# Fitting a nanobody to a response regulator domain

A binder for this site has to cover a greasy patch bordered by charge. The target, a response regulatory domain-containing protein from Bacteroidota, presents leucine, isoleucine and valine side chains on its helices, a phenylalanine on a neighbouring loop, and several acidic residues close by. Burying hydrocarbon is generally favorable, whereas stripping water from a carboxylate is costly unless a polar partner takes its place.

Target sequence: MNKKILVLEKNRDILELINIVLTDEGYHVDLLSSEKEIFEHIRNFQPDAILLDVISPTEEGTALCKTIKAAEDFSHIPVIVLSTHPKPEIVKEICADEVVAKPFDISFLLSTIAHQLISA

The binder was a nanobody of 123 residues, with this starting sequence: EVQLLESGGGEVQPGGSLRLSCAASGFTVSTSYMSWYRQAPGKQREWVSTIQHKGLTFYAESVKGRFTISRDNAKNTLYLQMSSLRAEDTAVYYCAKLRDTLGSYPIEDDMYWGQGTLVTVKP

Structure prediction before any mutation:
């Protein structure tokens, strides 16, 4: 059974490339370019992991991650944050199960996702 | 060394067809994420199509049903078959290969690029 990954990335070019890489690995993927309706997508798609690609290392970049982890129904879903944050360990301490620095090695992203799916 | 050499551009009437080629060296096309991009005069470069190394193809909405990406593994060559061409398809078309990294800004830094081939659709 193919694992399901929900991806939020506001840059459409990066979002499409992530989609192409993940589908090539056999994942079933749902794509979002904005936070709008993300909780509806989580409920309907039932992702096995969530990939949050944020543009800015600000509180905006972590607010959604915190909200997902605070929600009783969704807190069990691994959240991987793609971030340019200068101190990625802070994002992990706040909310994320794992943080991957941008730009990222594609193989490293794939191994990180796989590890989180096993650990969950 | 990665090299990408585009050819096949030219002038065509609206509704016409062209086939673009991209001869690749220094890597294997069939095991790479290969793309076509285009840049119209005065606009930013935009994504057109990508083929996965397993062969699944992806297209921008503006070209779906009119353009077909393909490859010839024996020739290590990528193709873009363009049909039902419109004036808004006028652009320099670029062959691109995804590097091992992703998430750069600008996204051009995630790619190896060819030098481009001009397609002009006459009004």
């Amino acid at each position: 059974m193919n694992k399901k990954i929900l991806v939020l990335e506001k840059n459409r070019d990066i979002l499409e490339l992530i989609n192409i890489v993940l589908t090539d690995e056999g994942y079933h993927v749902d794509l979002l370019s904005s936070e709008k309706e993300i909780f509806e997508h989580i409920r309907n798609f039932q992702p096995d992991a969530i990939l949050l690609d944020v543009i800015s290392p600000t509180e905006e970049g972590t607010a959604l991650c915190k909200t997902i982890k605070a929600a009783e129904d969704f807190s069990h879903i691994p959240v991987i944050v793609l971030s340019t944050h200068p101190k990625p360990e802070i994002v992990k301490e706040i909310c994320a199960d794992e943080v991957v620095a941008k730009p990222f090695d594609i193989s490293f992203l794939l191994s990180t996702i796989a590890h989180q799916l096993i650990s969950a | 060394e990665v090299q990408l050499l585009e050819s096949g551009g030219g002038e065509v009437q609206p509704g016409g067809s062209l086939r673009l080629s991209c001869a690749a060296s220094g890597f294997t096309v069939s095991t790479s994420y290969m793309s076509w991009y285009r840049q119209a005069p005065g606009k930013q470069r935009e994504w057109v199509s990508t083929i996965q190394h397993k062969g699944l193809t992806f297209y921008a909405e503006s070209v779906k049903g009119r353009f077909t990406i393909s490859r010839d593994n024996a020739k290590n060559t990528l193709y873009l078959q363009m049909s039902s061409l419109r004036a808004e398809d006028t652009a320099v078309y670029y062959c691109a290969k995804l590097r091992d990294t992703l998430g750069s800004y600008p996204i051009e830094d995630d790619m190896y690029w060819g030098q481009g081939t001009l397609v002009t659709v006459k009004p």

All structures and all gains, losses and ties described here were computed rather than measured. Residues are numbered sequentially along each chain, without an antibody numbering scheme.

In the starting model, the binder's first two recognition loops, CDR1 and CDR2, met the helix carrying target Ile20 and Asp24. The third, CDR3, reached from target Leu17 across to target Phe104 and Ile106. Every change below was made in the binder, on the best design so far.

## 1. Arg99→Ser

Predicted engagement of the target intensified with the Arg99→Ser variant. In this CDR3 position, arginine had only grazed target Ile106, and serine did the same, so the contacts did not explain the gain. Serine was carried forward.

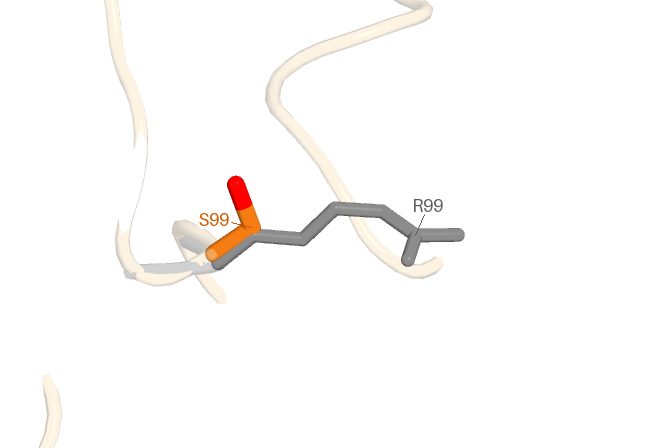
Arg99→Ser, with the old side chain gray and the new one orange; target residues, blue in the close-ups, are too distant to appear here. These views use one predicted model apiece and draw its polar contacts as dashes; some don't hold up in repeat predictions, and the text doesn't count them.

## 2. Leu98→Phe

With Leu98→Phe, the binder was predicted to rank far below the best design so far. Leu98, in CDR3, had rested against target Leu17 and Ile106, and the variant could not be placed reliably on the target. Phenylalanine is also hydrophobic, but its larger, rigid ring may not have fitted the same space. Leucine stayed.

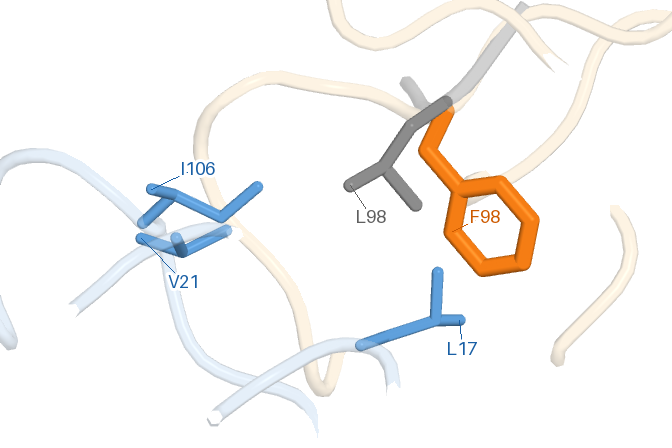
Leu98→Phe, overlaid on the earlier pose, with target Leu17, Val21 and Ile106.

## 3. Leu102→Ala

Introduced into the binder, Leu102→Ala gave a severely compromised predicted affinity. This CDR3 leucine had nestled among target Leu17, Ile18, Phe104 and Ile106, while its backbone hydrogen-bonded to that of target Phe104. No dependable pose emerged with alanine. It has the same backbone groups, but a lone methyl probably left too much of the hydrophobic hollow empty. The change was dropped.

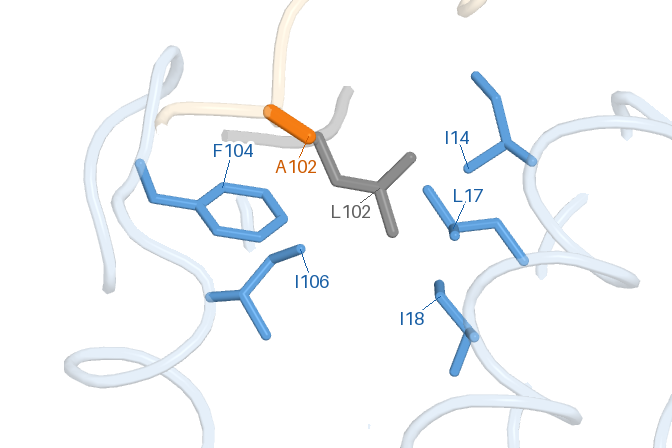
Leu102→Ala among target Ile14, Leu17, Ile18, Phe104 and Ile106.

## 4. Thr101→Phe

The Thr101→Phe variant was expected to lose much of its affinity for the target. Thr101, in CDR3, had leaned on target Phe104, and after the change the binder's placement became uncertain. Two phenyl rings can pack well together, and the contacts offered no explanation for the loss in this design. Threonine was retained.

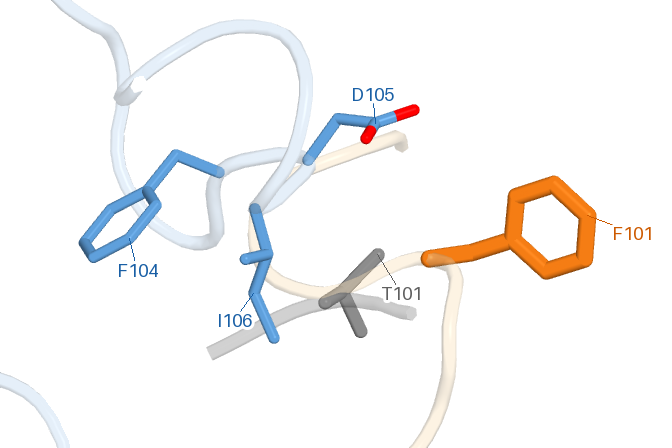
Thr101→Phe, overlaid on the earlier pose, with target Phe104, Asp105 and Ile106.

## 5. Tyr33→Leu and Leu102→Ile

For predicted binding, Tyr33→Leu together with Leu102→Ile was strongly detrimental. Tyr33, in CDR1, had covered target Ile20, Val21 and Asp24 and hydrogen-bonded to that aspartate. Leucine offered neither ring nor hydroxyl, while isoleucine at binder position 102 moved a branch nearer the backbone, changing the shape offered to the hollow. The variant had no convincing pose, and the loss could not be assigned to either change. Neither was kept.

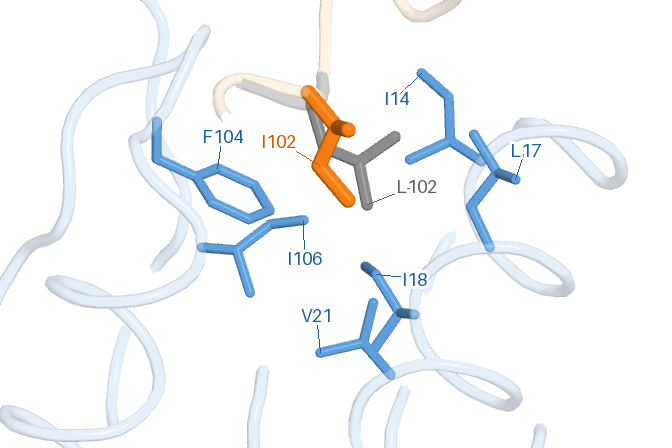
Leu102→Ile with target Ile14, Leu17, Ile18, Val21, Phe104 and Ile106.

## 6. Tyr33→Phe

Modelled engagement of the target waned sharply with the Tyr33→Phe variant. The change preserved the ring and removed only the hydroxyl that had bonded to target Asp24, yet no reliable complex resulted. This suggested that the hydroxyl mattered in this design, perhaps as a partner for a partly covered carboxylate. Tyrosine stayed.

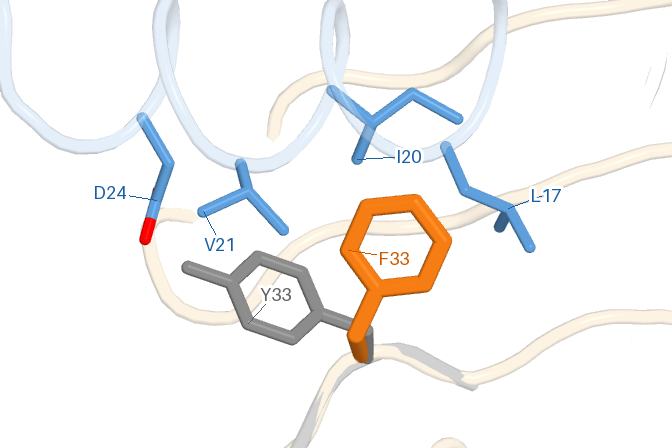
Tyr33→Phe, overlaid on the earlier pose, with target Leu17, Ile20, Val21 and Asp24.

## 7. Leu102→Val

With Leu102→Val, the binder ranked below the best design so far in predicted binding, and its pose was uncertain. Valine is a carbon shorter than leucine and branches earlier, so it probably could not reach as far among target Leu17, Ile18, Phe104 and Ile106. Hydrophobicity alone seemed insufficient, and leucine was kept.

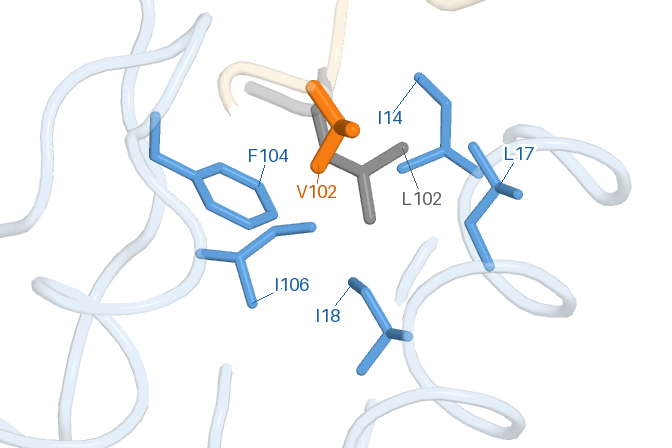
Leu102→Val among target Ile14, Leu17, Ile18, Phe104 and Ile106.

## 8. His53→Arg

Introduced into CDR2, His53→Arg gave an improved computed affinity. Histidine had touched target Asp24 and hydrogen-bonded to it. Arginine kept the packing and formed salt bridges with both target Asp24 and Glu25. Being longer and, unlike histidine, reliably positive at neutral pH, it plausibly suited these adjacent acids better. This variant became the best design so far.

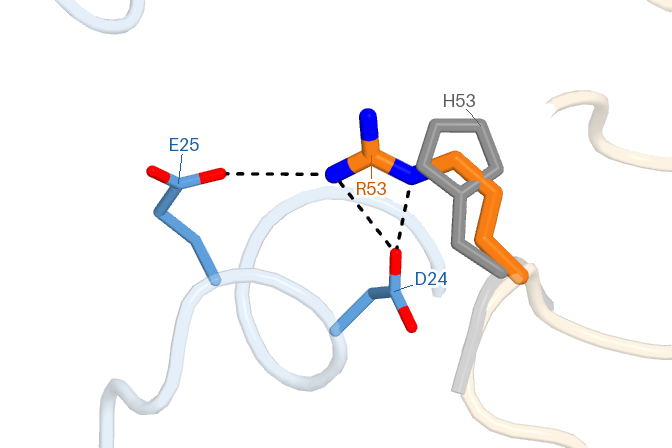
His53→Arg beside target Asp24 and Glu25.

## 9. Lys54→Ser

The Lys54→Ser variant was predicted to lose a great deal of affinity. Lys54, in CDR2, had lain against target Asp24, bonding to that residue's backbone through its side chain and making another hydrogen bond through its own backbone. Serine kept the latter and bonded to the aspartate's side chain, but the packing disappeared. Binder Phe58 also lost contact with target Ile20, suggesting that in this setting the disturbance spread along the loop. The variant was set aside.

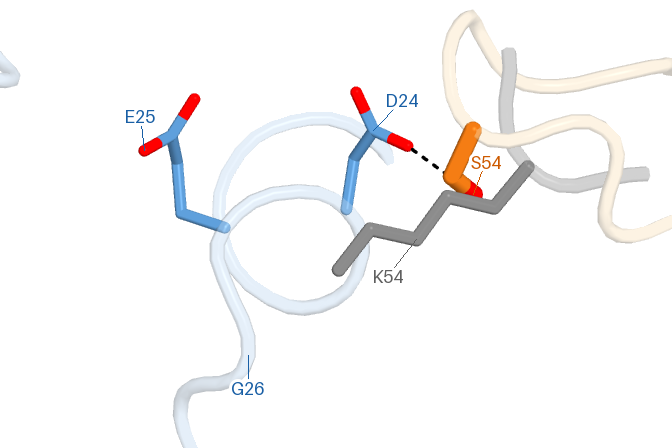
Lys54→Ser beside target Asp24, Glu25 and Gly26.

## 10. Lys54→Asn

For modelled binding, Lys54→Asn was highly detrimental. Asparagine retained only the hydrogen bond from its backbone to target Asp24, and binder Phe58 again parted from target Ile20. With the rest of the binder as it then stood, neither shorter, neutral residue seemed able to hold CDR2 as lysine had. Lysine remained.

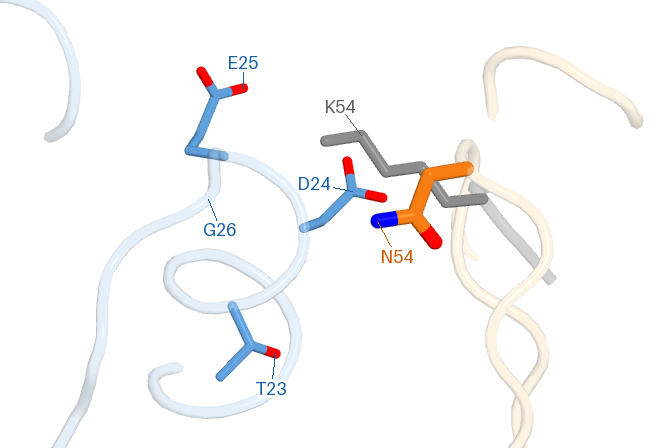
Lys54→Asn beside target Thr23, Asp24, Glu25 and Gly26.

## 11. Thr101→Tyr

Computed engagement of the target intensified with the Thr101→Tyr variant. Threonine had touched only target Phe104, whereas tyrosine extended across target Asp105 too, and the broader contact may have supplied the gain. The contrast with variant 4 could not simply be credited to the hydroxyl, because binder position 53 had changed in between. Tyrosine was carried forward.

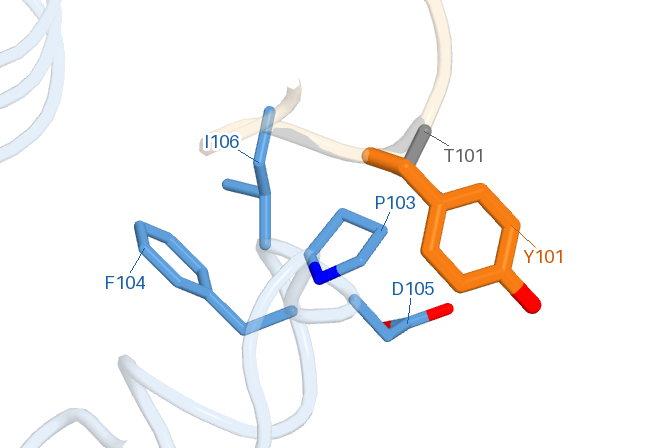
Thr101→Tyr with target Pro103, Phe104, Asp105 and Ile106.

## 12. Thr50→Glu

With Thr50→Glu, the binder was expected to fall far below the best design so far. The small CDR2 threonine had sat against target Ile20, and no trustworthy pose was found with glutamate. A longer, charged side chain was probably costly to bury against hydrocarbon, particularly near an already acidic helix. Threonine stayed.

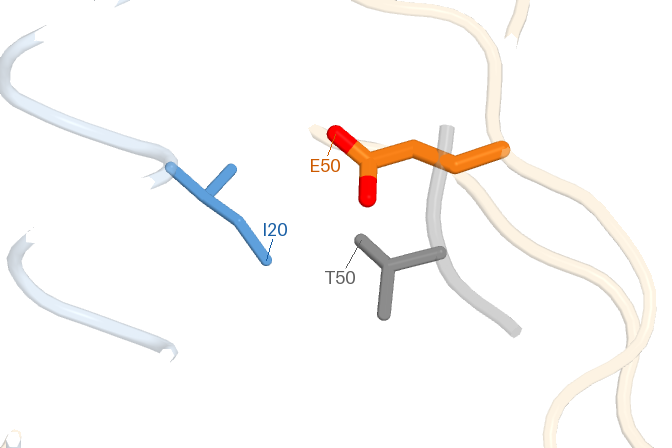
Thr50→Glu beside target Ile20.

## 13. Phe58→Ser and Tyr101→Lys

Introduced together, Phe58→Ser and Tyr101→Lys greatly compromised predicted affinity. Phe58, in CDR2, had covered target Ile20, whereas serine made no lasting contact. Lysine still lay along target Phe104 and Asp105, but binder Leu102 lost touch with target Ile106. Thinner hydrophobic packing in two places was a plausible cause, though the changes' separate effects were unknown. Both were dropped.

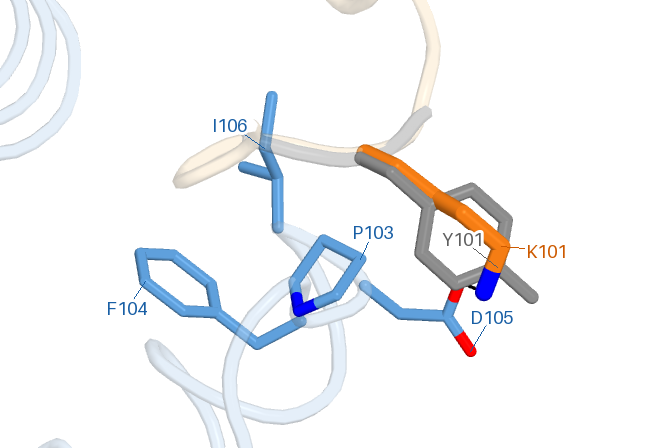
Tyr101→Lys with target Pro103, Phe104, Asp105 and Ile106.

## 14. Tyr101→Asn

The Tyr101→Asn variant was computed to lose affinity for the target. Asparagine kept contact with target Phe104 but no longer reached target Asp105, much like the original threonine. This supported the idea that spanning both residues was useful, and tyrosine was retained.

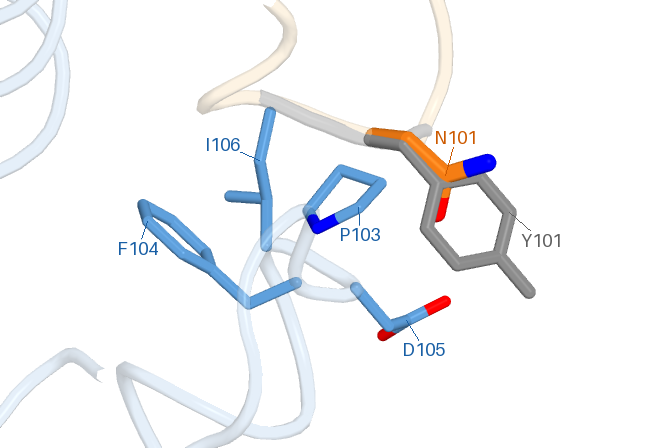
Tyr101→Asn with target Pro103, Phe104, Asp105 and Ile106.

## 15. Tyr33→His and Asp100→Ile

For predicted binding, the combination of Tyr33→His and Asp100→Ile was severely detrimental, leaving no well-defined complex. Histidine may have been too small and polar to replace tyrosine over target Ile20, Val21 and Asp24. Binder Asp100, in CDR3, had made a backbone-to-backbone hydrogen bond with target Ile106, which isoleucine could have disturbed indirectly by reshaping the loop. Either change or both could have been responsible, and neither was kept.

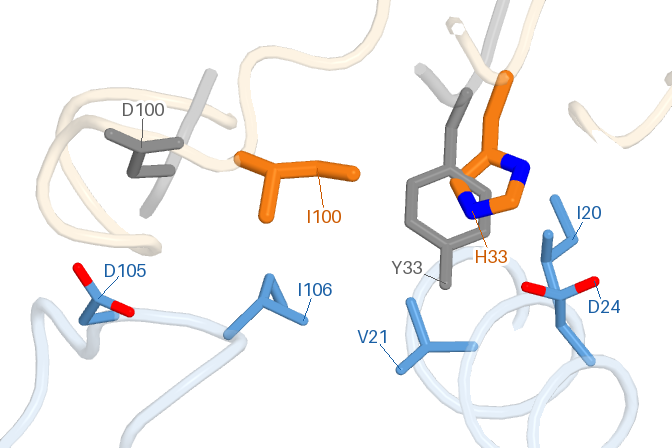
Tyr33→His and Asp100→Ile with target Ile20, Val21, Asp24, Asp105 and Ile106.

## 16. Gln52→Gly and Lys54→Ser

With Gln52→Gly and Lys54→Ser together, predicted engagement of the target intensified. Gln52, in CDR2, had touched target Ile20 and Asp24 and hydrogen-bonded to target Thr23 and the backbone of target Ile20. Glycine merely brushed target Asp24, to which serine bonded through both backbone and side chain.

Contacts shifted elsewhere too. Binder Trp47, in the framework, gained packing against target Glu16 and Ile20, and binder Leu56 met target Thr23. Binder Tyr33 gave up its contact with target Ile20 and its hydrogen bond to target Asp24, and binder Arg53 lost its salt bridge to that aspartate.

Removing the glutamine side chain may have let the binder settle differently, accommodating the serine that had fared badly in variant 9. Glycine was never tried alone, however, so the credit belonged to the pair. Both were carried forward.

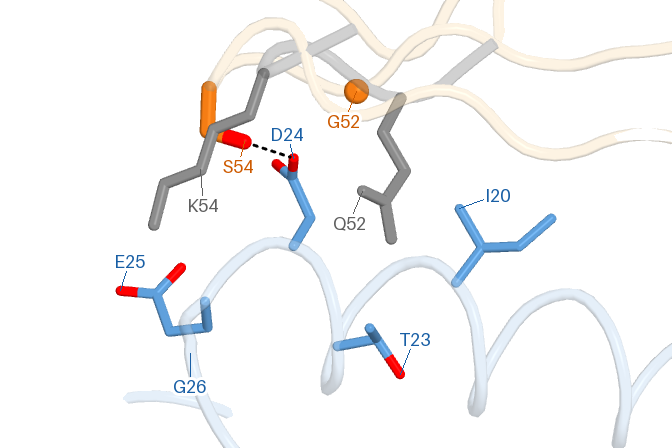
Gln52→Gly and Lys54→Ser with target Ile20, Thr23, Asp24, Glu25 and Gly26.

## 17. Arg53→Tyr

With Arg53→Tyr, the binder was predicted to rank below the best design so far. The hydrogen bond from this residue's backbone to target Asp24 survived, but the salt bridge to target Glu25 vanished. As in variant 8, positive charge appeared useful at this acidic edge. Arginine stayed.

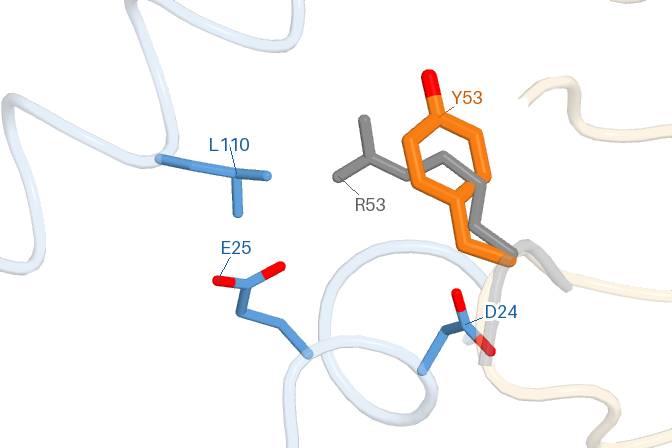
Arg53→Tyr with target Asp24, Glu25 and Leu110.

## 18. Tyr101→Phe

Introduced into the binder, Tyr101→Phe left predicted affinity roughly conserved. Phenylalanine covered target Phe104 and Asp105 as tyrosine had, although binder Trp47 lost contact with target Glu16. The hydroxyl therefore seemed dispensable here, and phenylalanine's poor showing in variant 4 may have depended on the surrounding sequence. With no clear gain, tyrosine was kept.

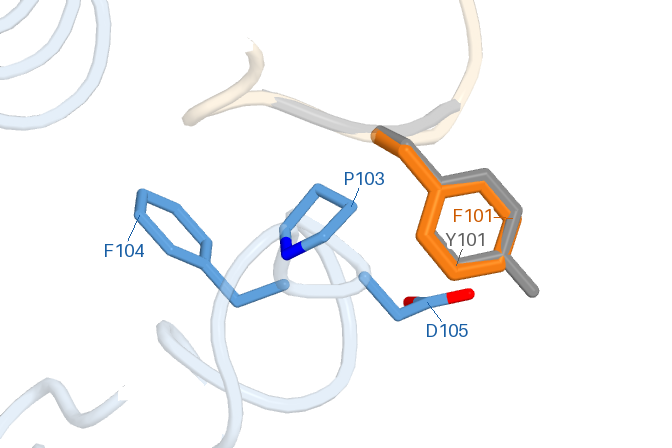
Tyr101→Phe with target Pro103, Phe104 and Asp105.

## The best design and what the target wants

Variant 16 was the best overall, ranking far above the start in predicted binding and giving a confidently modelled interface. It carried Gln52→Gly, His53→Arg, Lys54→Ser, Arg99→Ser and Thr101→Tyr.

Final sequence: EVQLLESGGGEVQPGGSLRLSCAASGFTVSTSYMSWYRQAPGKQREWVSTIGRSGLTFYAESVKGRFTISRDNAKNTLYLQMSSLRAEDTAVYYCAKLSDYLGSYPIEDDMYWGQGTLVTVKP

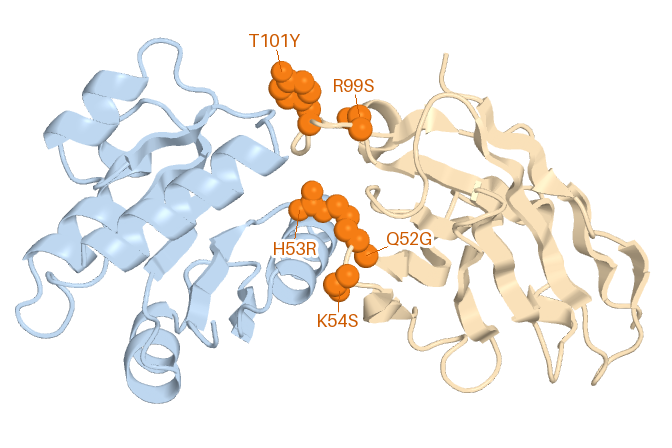
The final complex, with the target pale blue, the binder pale orange and side chains that differ from the start as orange spheres.

The predictions favored a closely fitted hydrophobic centre. Binder Leu102 sat among target Leu17, Ile18, Phe104 and Ile106, with binder Leu98 alongside, while the backbones of binder residues 100 and 102 bonded to the target's backbone. Binder Ile107 and Met111 also covered target Leu17, but were never varied. Binder position 101 did best with a ring spanning target Phe104 and Asp105, either tyrosine or, in the final setting, phenylalanine.

Along the helix, the predictions favored binder Tyr33 over target Val21 and Asp24, with binder Trp47, Thr50 and Phe58 surrounding target Ile20. At the acidic edge, they favored a positive arginine at binder position 53, facing target Glu25, and the small pair of binder Gly52 and Ser54 beside target Asp24.

They argued against shrinking binder Leu102, enlarging binder Leu98, replacing binder Tyr33, placing an acid against target Ile20, or shortening binder Lys54 while binder Gln52 remained.